Q: I have two sequences to start from. The target is a DUF3310 domain-containing protein from *Bifidobacterium*, possibly one domain of it: MSMDPVNHPSHYTSDRFPFECIELTAHMDFCMGNMVKYVWRHLDKGKPVEDLEKARFYLNYELGYTDGRIVWAVSPDEYDKLGALADPSNHYDYQPFWSALFDWDVQALRNWLDQEIAQLEAQA
The binder is an 83-residue minibinder: PSDEEILEAAKKIFEEIYKKVERGELEAQEGVAQGKAIVQAVLPLMESEELKKELNKARIAYTIRLASIAYYRMLEREGEKLQ

The two are predicted to dock like this:
Amino acid sequence: MSMDPVNHPSHYTSDRFPFECIELTAHMDFCMGNMVKYVWRHLDKGKPVEDLEKARFYLNYELGYTDGRIVWAVSPDEYDKLGALADPSNHYDYQPFWSALFDWDVQALRNWLDQEIAQLEAQA
Amino acid sequence: PSDEEILEAAKKIFEEIYKKVERGELEAQEGVAQGKAIVQAVLPLMESEELKKELNKARIAYTIRLASIAYYRMLEREGEKLQ
Repeated sequence: MSMDPVNHPSHYTSDRFPFECIELTAHMDFCMGNMVKYVWRHLDKGKPVEDLEKARFYLNYELGYTDGRIVWAVSPDEYDKLGALADPSNHYDYQPFWSALFDWDVQALRNWLDQEIAQLEAQA
Repeated sequence: PSDEEILEAAKKIFEEIYKKVERGELEAQEGVAQGKAIVQAVLPLMESEELKKELNKARIAYTIRLASIAYYRMLEREGEKLQ
């Protein structure tokens, strides 16, 4: 969605992401791309717990396939985008998840998903 | 040591680890973990918020360089599978 950039900044909200989800996930393998997609959208579709449970399913499937490690690579351009999301000074939504993914930190990814699901369930 | 000295020391260590990964002496994932551990160890010693941000930017740049190595190694493996 484009804005008139001549006289006004195009977007003021820092809560939204600076690119489309597919720009980040296009070259991830299927399980990792789907995990990211469900995290990306989980507050936008009305079923946030269900979406995070799907993200956790894909993470766990990937880990079963890779003997408990994340072994994936994306193009340098996509990794730059992930780095922007992971940088705490940019204040994007779900920053601890992006930081964990950027660092290939499996335990932090699992912890974030478990903690967010529990928090959303308690709030429901 | 001053916050500037901590930052410069961390950058030198990042470069040393990067070279080990580039030479195949260390896996990229281990290089990422070591960079994270360095930042976690030194951030509590720093007082300047500006220099803490610079350290974080330096680690992010370092991590992107490591990810590039992993990416091109993955491409080499995929090319070998097609032979």
Where does the binder sit, and how solid is that picture?

A: Every structure here, and every effect on binding, is computed by a structure prediction model that scores the interface; nothing is measured, so whether any design really binds is unknown. In the model, the binder's helices 2 and 3 lie against a site built from two kinds of target surface. Helices supply Pro76, Tyr79, Asp80, Phe102, Asp103 and Val106, while loops supply His27, Gly68 to Ser75 except Val71, and Trp104. The site is therefore rich in aromatic rings, with acidic residues among them. On the binder, helix 2 brings Ala28, Gln29, Val32 and Lys36, and helix 3 brings Arg59, Ile60, Thr63, Ile64, Ala67 and Tyr71. Arg59 forms a salt bridge with the target's Asp103. This design is the first current lead.

Q: Take the mutant with p.Gln29Asp and p.Tyr71Leu. Is it predicted to bind the target more tightly than the current lead?

A: No, less tightly, by prediction, so the lead stands. In the lead, Gln29 hydrogen-bonds to the target's Arg69 and to the backbone of Ile70 and touches Trp104, while Tyr71 covers Ala73 to Pro76. The mutant has no reliably placed pose, so its new contacts can't be read. Leucine lacks tyrosine's aromatic ring, which may matter, but the two substitutions can't be separated.

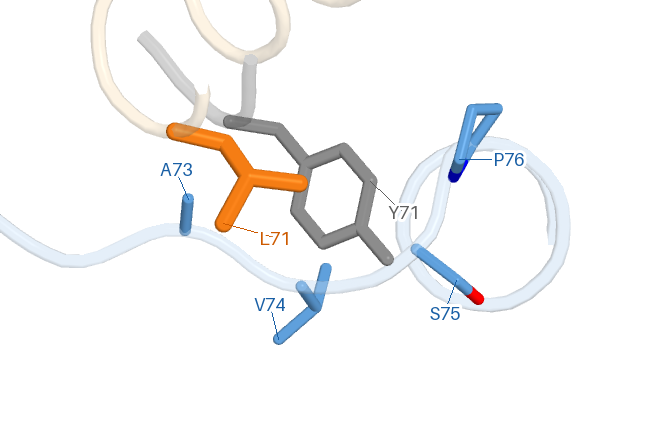
Binder substitution p.Tyr71Leu, with the old side chain in gray, the new one in orange and the target's Ala73, Val74, Ser75 and Pro76 in blue. The close-ups each come from a single predicted structure, whose polar contacts are dashed; a bond that most other predictions lack is treated as absent in the text.

Q: Next, p.Lys36Leu with p.Ile64Lys. Is this pair likely to hurt the interaction?

A: No, it is predicted to help, and the mutant becomes the current lead. On helix 2, position 36 gives up a salt bridge with the target's Asp105 and rests against Asp103 instead. On helix 3, Ile64 touched only Phe102; Lys64 keeps that contact, adds Tyr79 and forms a salt bridge with Asp80. Placing a positive charge beside an acidic residue plausibly contributes, though the pair was tested together.

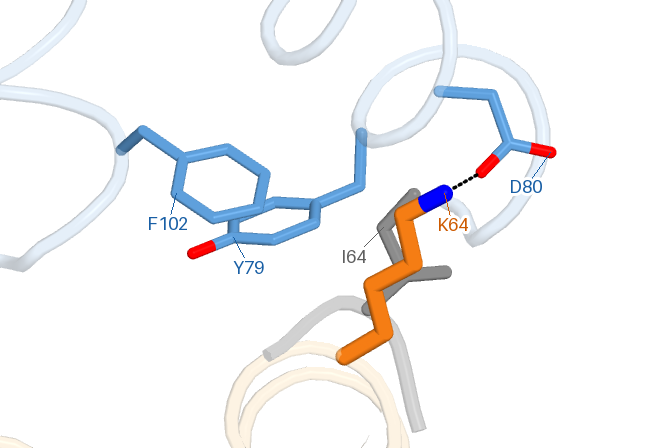
Binder substitution p.Ile64Lys beside the target's Tyr79, Asp80 and Phe102.

Q: Does combining p.Leu36Met with p.Arg59Ile weaken the predicted interaction?

A: Yes, the model expects it to weaken greatly, and the lead is kept. Leu36 and Arg59 both meet the target's Asp103, the first by packing and the second through a salt bridge. The mutant has no trustworthy pose. Isoleucine carries no charge to pair with Asp103, a likely part of the loss, but the methionine's share is unknown.

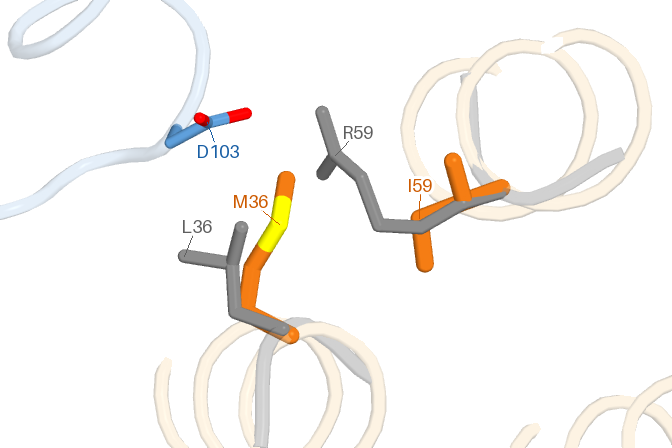
Binder substitutions p.Leu36Met and p.Arg59Ile near the target's Asp103, with the mutant laid onto the earlier design's pose.

Q: With p.Val32Glu and p.Ala67Phe together, is the mutant predicted to bind less or more avidly than the current lead?

A: Far less avidly, by prediction, and neither substitution is kept. Val32, on helix 2, packs against the target's Asp103; Ala67, on helix 3, rests on Tyr79. No dependable pose emerges for the mutant. Glutamate would bring negative charge towards an aspartate, and phenylalanine is much bulkier than alanine. Either could be at fault.

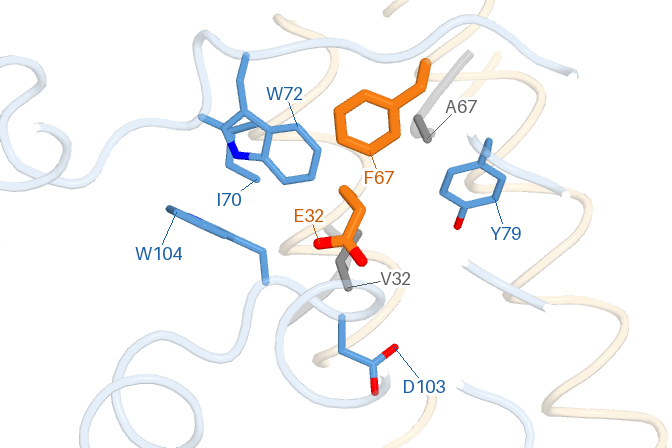
Binder substitutions p.Ala67Phe and p.Val32Glu, with the target's Ile70, Trp72, Tyr79, Asp103 and Trp104.

Q: Should p.Gln29Arg plus p.Ala67Lys be prioritized when choosing binders to make?

A: No, deprioritize it; predicted binding falls sharply, and the lead is unchanged. In that lead, Gln29 packs against the target's Arg69 and Trp104 and hydrogen-bonds to the backbones of Ile70 and Trp104. Ala67 again sits on Tyr79. The mutant's pose is too uncertain to interpret. An arginine facing the target's Arg69 would set like charges together, a possible reason, but the lysine arrives at the same time.

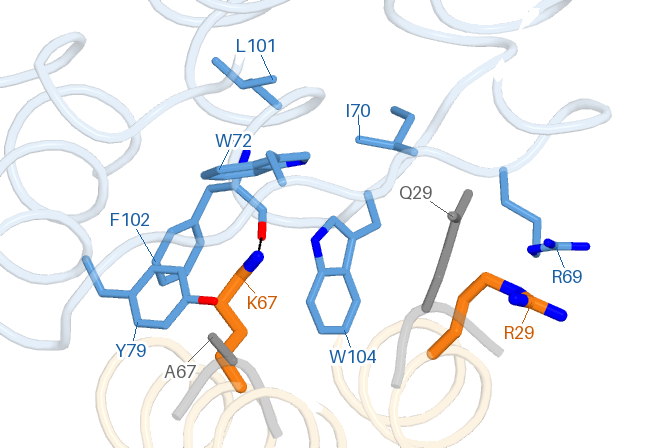
Binder substitutions p.Gln29Arg and p.Ala67Lys, with the target's Arg69, Ile70, Trp72, Tyr79, Leu101, Phe102 and Trp104.

Q: Is the mutant carrying p.Arg59Tyr and p.Ile60Trp something I'd regret ordering, binding-wise?

A: Probably; binding is predicted to be much worse, so both residues stay as they were. Arg59 holds its salt bridge with the target's Asp103, and neighbouring Ile60 packs on Phe102. The model can't place the mutant with confidence. Tyrosine has no positive charge to offer Asp103, which may explain part of the drop; the tryptophan's effect can't be isolated.

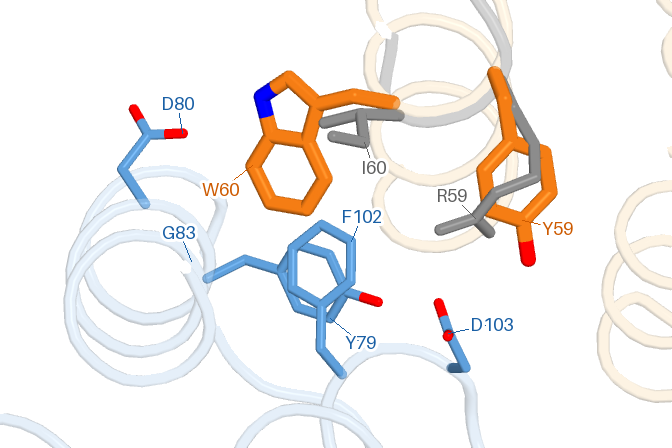
Binder substitutions p.Ile60Trp and p.Arg59Tyr near the target's Tyr79, Asp80, Gly83, Phe102 and Asp103, with the mutant laid onto the earlier design's pose.

Q: Now a single substitution, p.Tyr71Trp. Does the model expect tighter binding than the current lead's?

A: Yes, tighter, by prediction, and Trp71 is carried forward. Tyr71 already lay along the target's Ala73, Val74, Ser75 and Pro76. Trp71 keeps all four contacts and adds His27, although Thr63 elsewhere on helix 3 loses its contact with Tyr79. The larger aromatic surface probably suits this loop and the start of the helix beyond it.

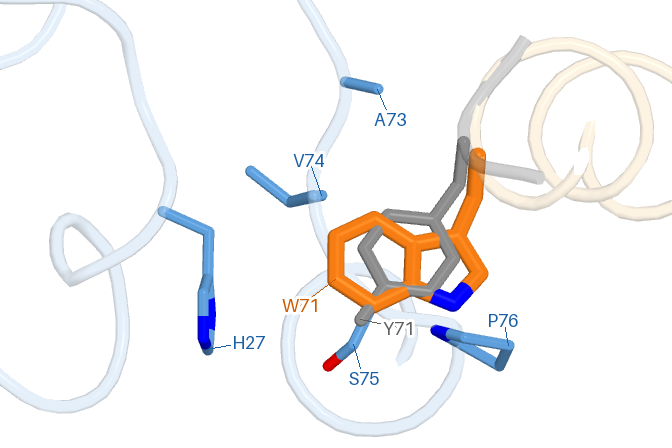
Binder substitution p.Tyr71Trp against the target's His27, Ala73, Val74, Ser75 and Pro76.

Q: And p.Ser68Tyr, on the same helix: is it likely to hurt the interaction?

A: Yes, it is predicted to hurt, and Ser68 is retained. The serine makes only marginal contact with the target's Pro76, whereas the tyrosine packs firmly against it. Yet Gln29 loses its hydrogen bond to the backbone of Trp104, and Trp71 loses Ala73. The bulkier side chain may cost more in neighbouring contacts than it gains at Pro76.

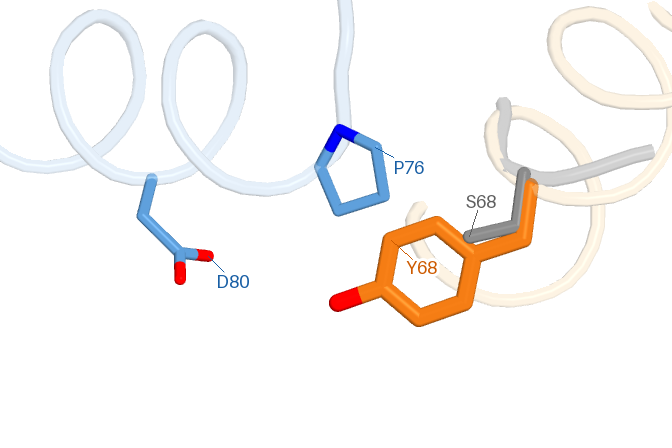
Binder substitution p.Ser68Tyr, with the target's Pro76 and Asp80.

Q: Does p.Ile60Gln together with p.Tyr72Lys weaken the predicted interaction?

A: Yes, it is expected to weaken, so the lead remains. Gln60 still packs on the target's Phe102, as Ile60 did. Tyr72 only grazed Pro76, and Lys72 has no lasting contact. Gln29 also loses its hydrogen bond to the backbone of Trp104. A polar glutamine may suit Phe102 less well than isoleucine, but the pair doesn't show which substitution matters.

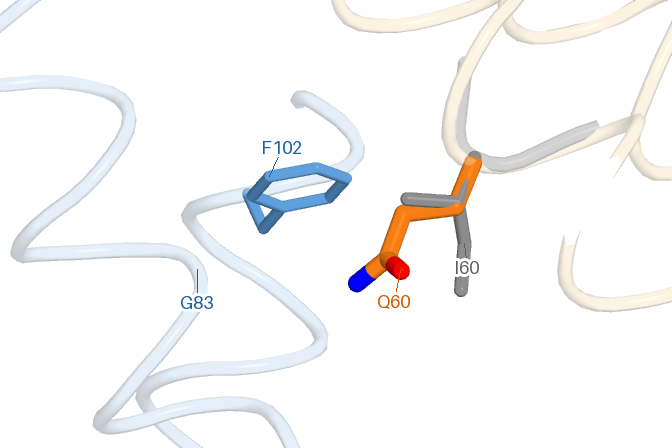
Binder substitution p.Ile60Gln beside the target's Gly83 and Phe102.

Q: What about p.Arg59Glu with p.Ala67Thr: less or more avid than the current lead?

A: Far less avid, by prediction, and neither is adopted. Arg59's salt bridge with the target's Asp103 and Ala67's contact with Tyr79 are the features at stake, and the mutant yields no reliable pose. Glutamate reverses the charge at position 59 and should repel Asp103. Whether the threonine also does harm can't be told from this mutant.

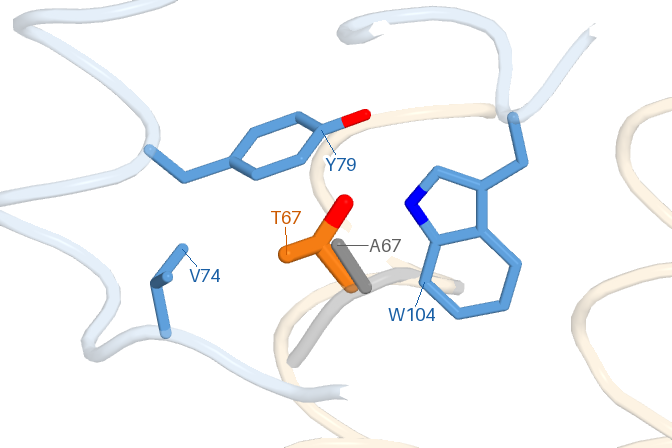
Binder substitution p.Ala67Thr near the target's Val74, Tyr79 and Trp104, with the mutant laid onto the earlier design's pose.

Q: Should p.Gln29Met, on its own, be prioritized?

A: No, deprioritize it; predicted binding falls a long way, and Gln29 stays. In the lead, this residue packs on the target's Arg69 and Trp104 and hydrogen-bonds to the backbones of Ile70 and Trp104. The mutant's pose is unreliable, but methionine lacks the amide group that glutamine uses for hydrogen bonding, a likely reason for the drop. Here the effect belongs to position 29 alone.

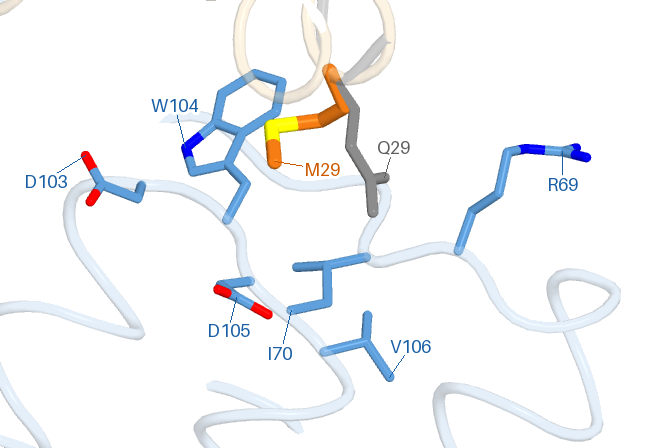
Binder substitution p.Gln29Met near the target's Arg69, Ile70, Asp103, Trp104, Asp105 and Val106, with the mutant laid onto the earlier design's pose.

Q: Is the mutant with p.Glu27Ile and p.Ala28Leu one I'd regret ordering?

A: No, it is predicted to improve binding, and it becomes the current lead. Glu27, in the loop before helix 2, had no steady contact; Ile27 packs against the target's Arg69. Leu28 stays on Trp104, as Ala28 did, with a larger nonpolar side chain. Gln29's hydrogen bond to Trp104's backbone and Trp71's contact with Ala73 disappear. Added nonpolar surface probably outweighs those losses, but the two substitutions share the credit.

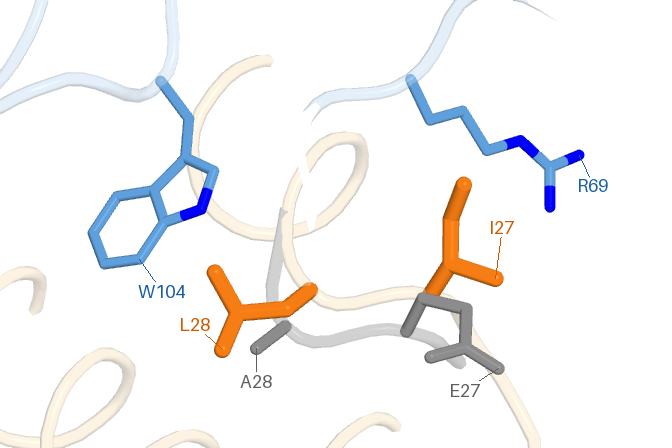
Binder substitutions p.Ala28Leu and p.Glu27Ile, with the target's Arg69 and Trp104.

Q: Here is p.Ala67Thr by itself. Does it bind more tightly than the current lead in the model?

A: No, far less tightly, by prediction, so Ala67 is kept. Thr67 still packs on the target's Tyr79, so the listed contacts don't account for the size of the drop. Threonine is larger and more polar than alanine, and this spot may tolerate neither change.

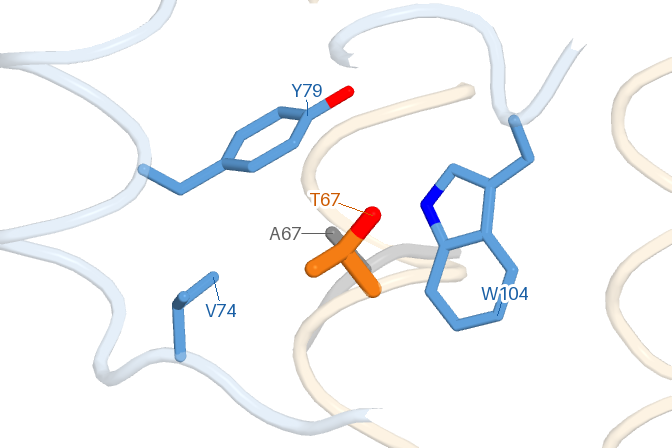
Binder substitution p.Ala67Thr beside the target's Val74, Tyr79 and Trp104.

Q: And p.Arg59Gln alone: is it likely to hurt the interaction?

A: Yes, severely, according to the prediction, and Arg59 remains. Glutamine is polar but uncharged, so it can't replace the salt bridge with the target's Asp103. That is the probable reason, although the mutant's own pose is not dependable. With no second substitution present, the loss traces to position 59.

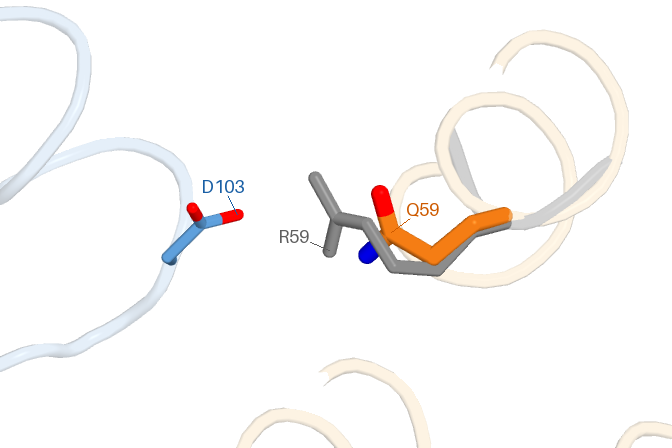
Binder substitution p.Arg59Gln near the target's Asp103, with the mutant laid onto the earlier design's pose.

Q: Does p.Ile60Arg weaken the predicted interaction?

A: Yes, it is expected to weaken, and Ile60 stays in the lead. Arg60 still packs on the target's Phe102, so the contact survives while its character changes. A charged side chain is probably a poorer partner for that aromatic ring than nonpolar isoleucine.

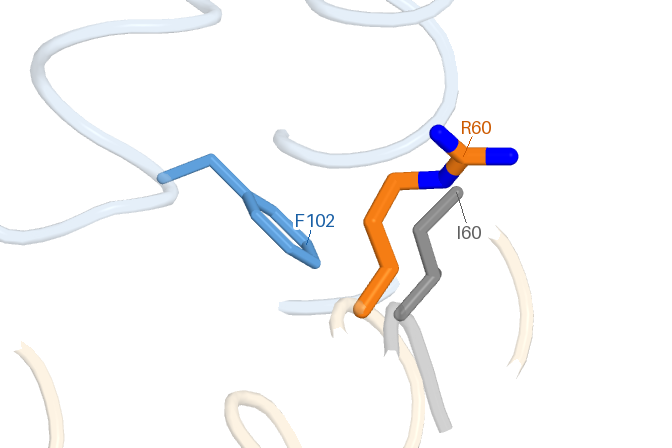
Binder substitution p.Ile60Arg beside the target's Phe102.

Q: With p.Lys64Ala, is binding predicted to be less or more avid?

A: Far less avid, so Lys64 is retained. It packs on the target's Tyr79 and Phe102 and forms a salt bridge with Asp80. Alanine has neither the charge nor the length to do this, a likely cause of the loss, though the mutant's pose is uncertain. This single substitution shows that the current lead depends on Lys64 in the model.

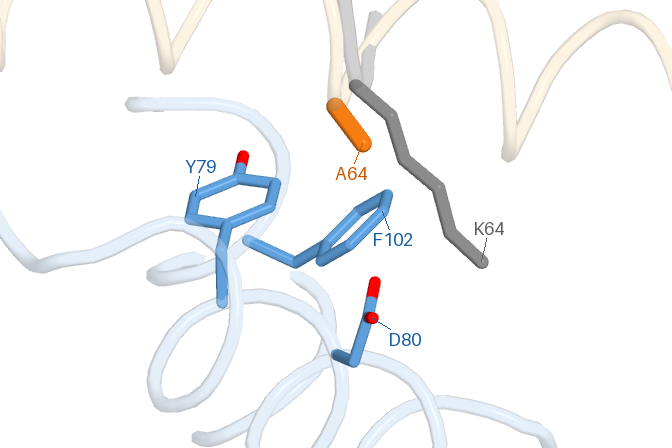
Binder substitution p.Lys64Ala, with the target's Tyr79, Asp80 and Phe102.

Q: Should p.Ala70Tyr be prioritized?

A: No, deprioritize it; predicted binding drops greatly, and Ala70 stays. The alanine only brushes the target's Trp72, Ala73 and Trp104. Tyr70 packs on Trp104, and the binder's Met74 gains Ala73, yet the result is much worse. The contacts don't explain this; tyrosine's bulk may be poorly accommodated.

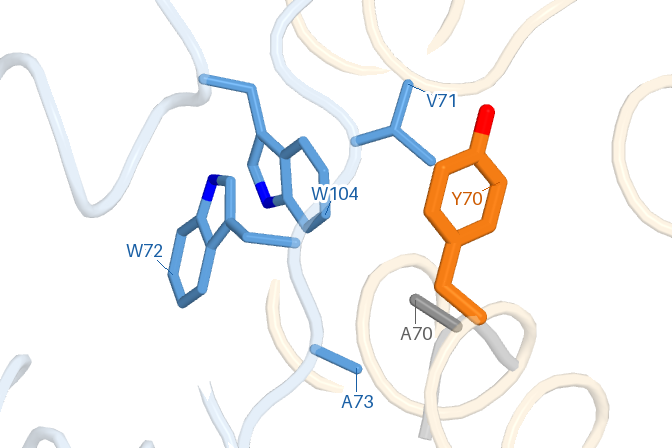
Binder substitution p.Ala70Tyr, with the target's Val71, Trp72, Ala73 and Trp104.

Q: Would I regret ordering the mutant with p.Ile27Lys and p.Arg59Phe?

A: Probably; binding is predicted to be far worse, and the lead is unchanged. Ile27 packs on the target's Arg69, where lysine would bring a like charge. Arg59 pairs with Asp103, where phenylalanine has no charge to offer. No confident placement exists for the mutant, and the two effects can't be divided.

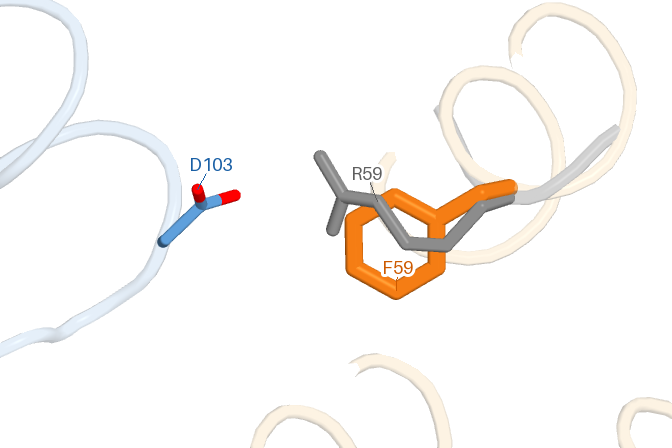
Binder substitution p.Arg59Phe near the target's Asp103, with the mutant laid onto the earlier design's pose.

Q: Which design comes out best overall, and what is its sequence?

A: The best is the mutant that gained p.Glu27Ile and p.Ala28Leu, on top of p.Lys36Leu, p.Ile64Lys and p.Tyr71Trp. It is predicted to bind far better than the starting design, with a confidently modelled interface. Its sequence is: PSDEEILEAAKKIFEEIYKKVERGELILQEGVAQGLAIVQAVLPLMESEELKKELNKARIAYTKRLASIAWYRMLEREGEKLQ

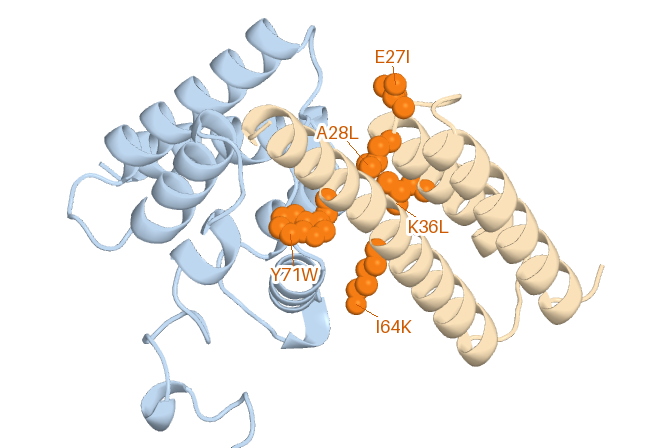
The whole final complex, with the target in pale blue, the binder in pale orange and the side chains that differ from the start as orange spheres.

Q: So what does this target want from a binder?

A: The predictions favor charge matched to the target's acidic residues, with nonpolar and aromatic side chains around them. Arg59 should stay to pair with Asp103: glutamine alone is far worse, and every pair that removes the arginine fails badly too. Lys64 serves Asp80, and trimming it to alanine is costly.

Position 71 favors a broad aromatic, with tryptophan ahead of tyrosine along His27 and Val74 to Pro76. Position 60 favors nonpolar isoleucine on Phe102; arginine is worse alone, while glutamine and tryptophan were tried only in pairs. Gln29 should keep its amide for the backbone of Ile70, since methionine alone is far worse.

Isoleucine at 27 and leucine at 28 look favorable against Arg69 and Trp104, but only as a pair. Leu36 and Val32, both near Asp103, are less certain, because their substitutions were never tested alone.

Avoid bulk where the helix runs close to the target. Ala67 should stay small, as even threonine is predicted to be far worse, and tyrosine is unfavorable at both 68 and 70. Those tyrosines gain contacts and still lose, so a new contact alone is no proof of a better binder.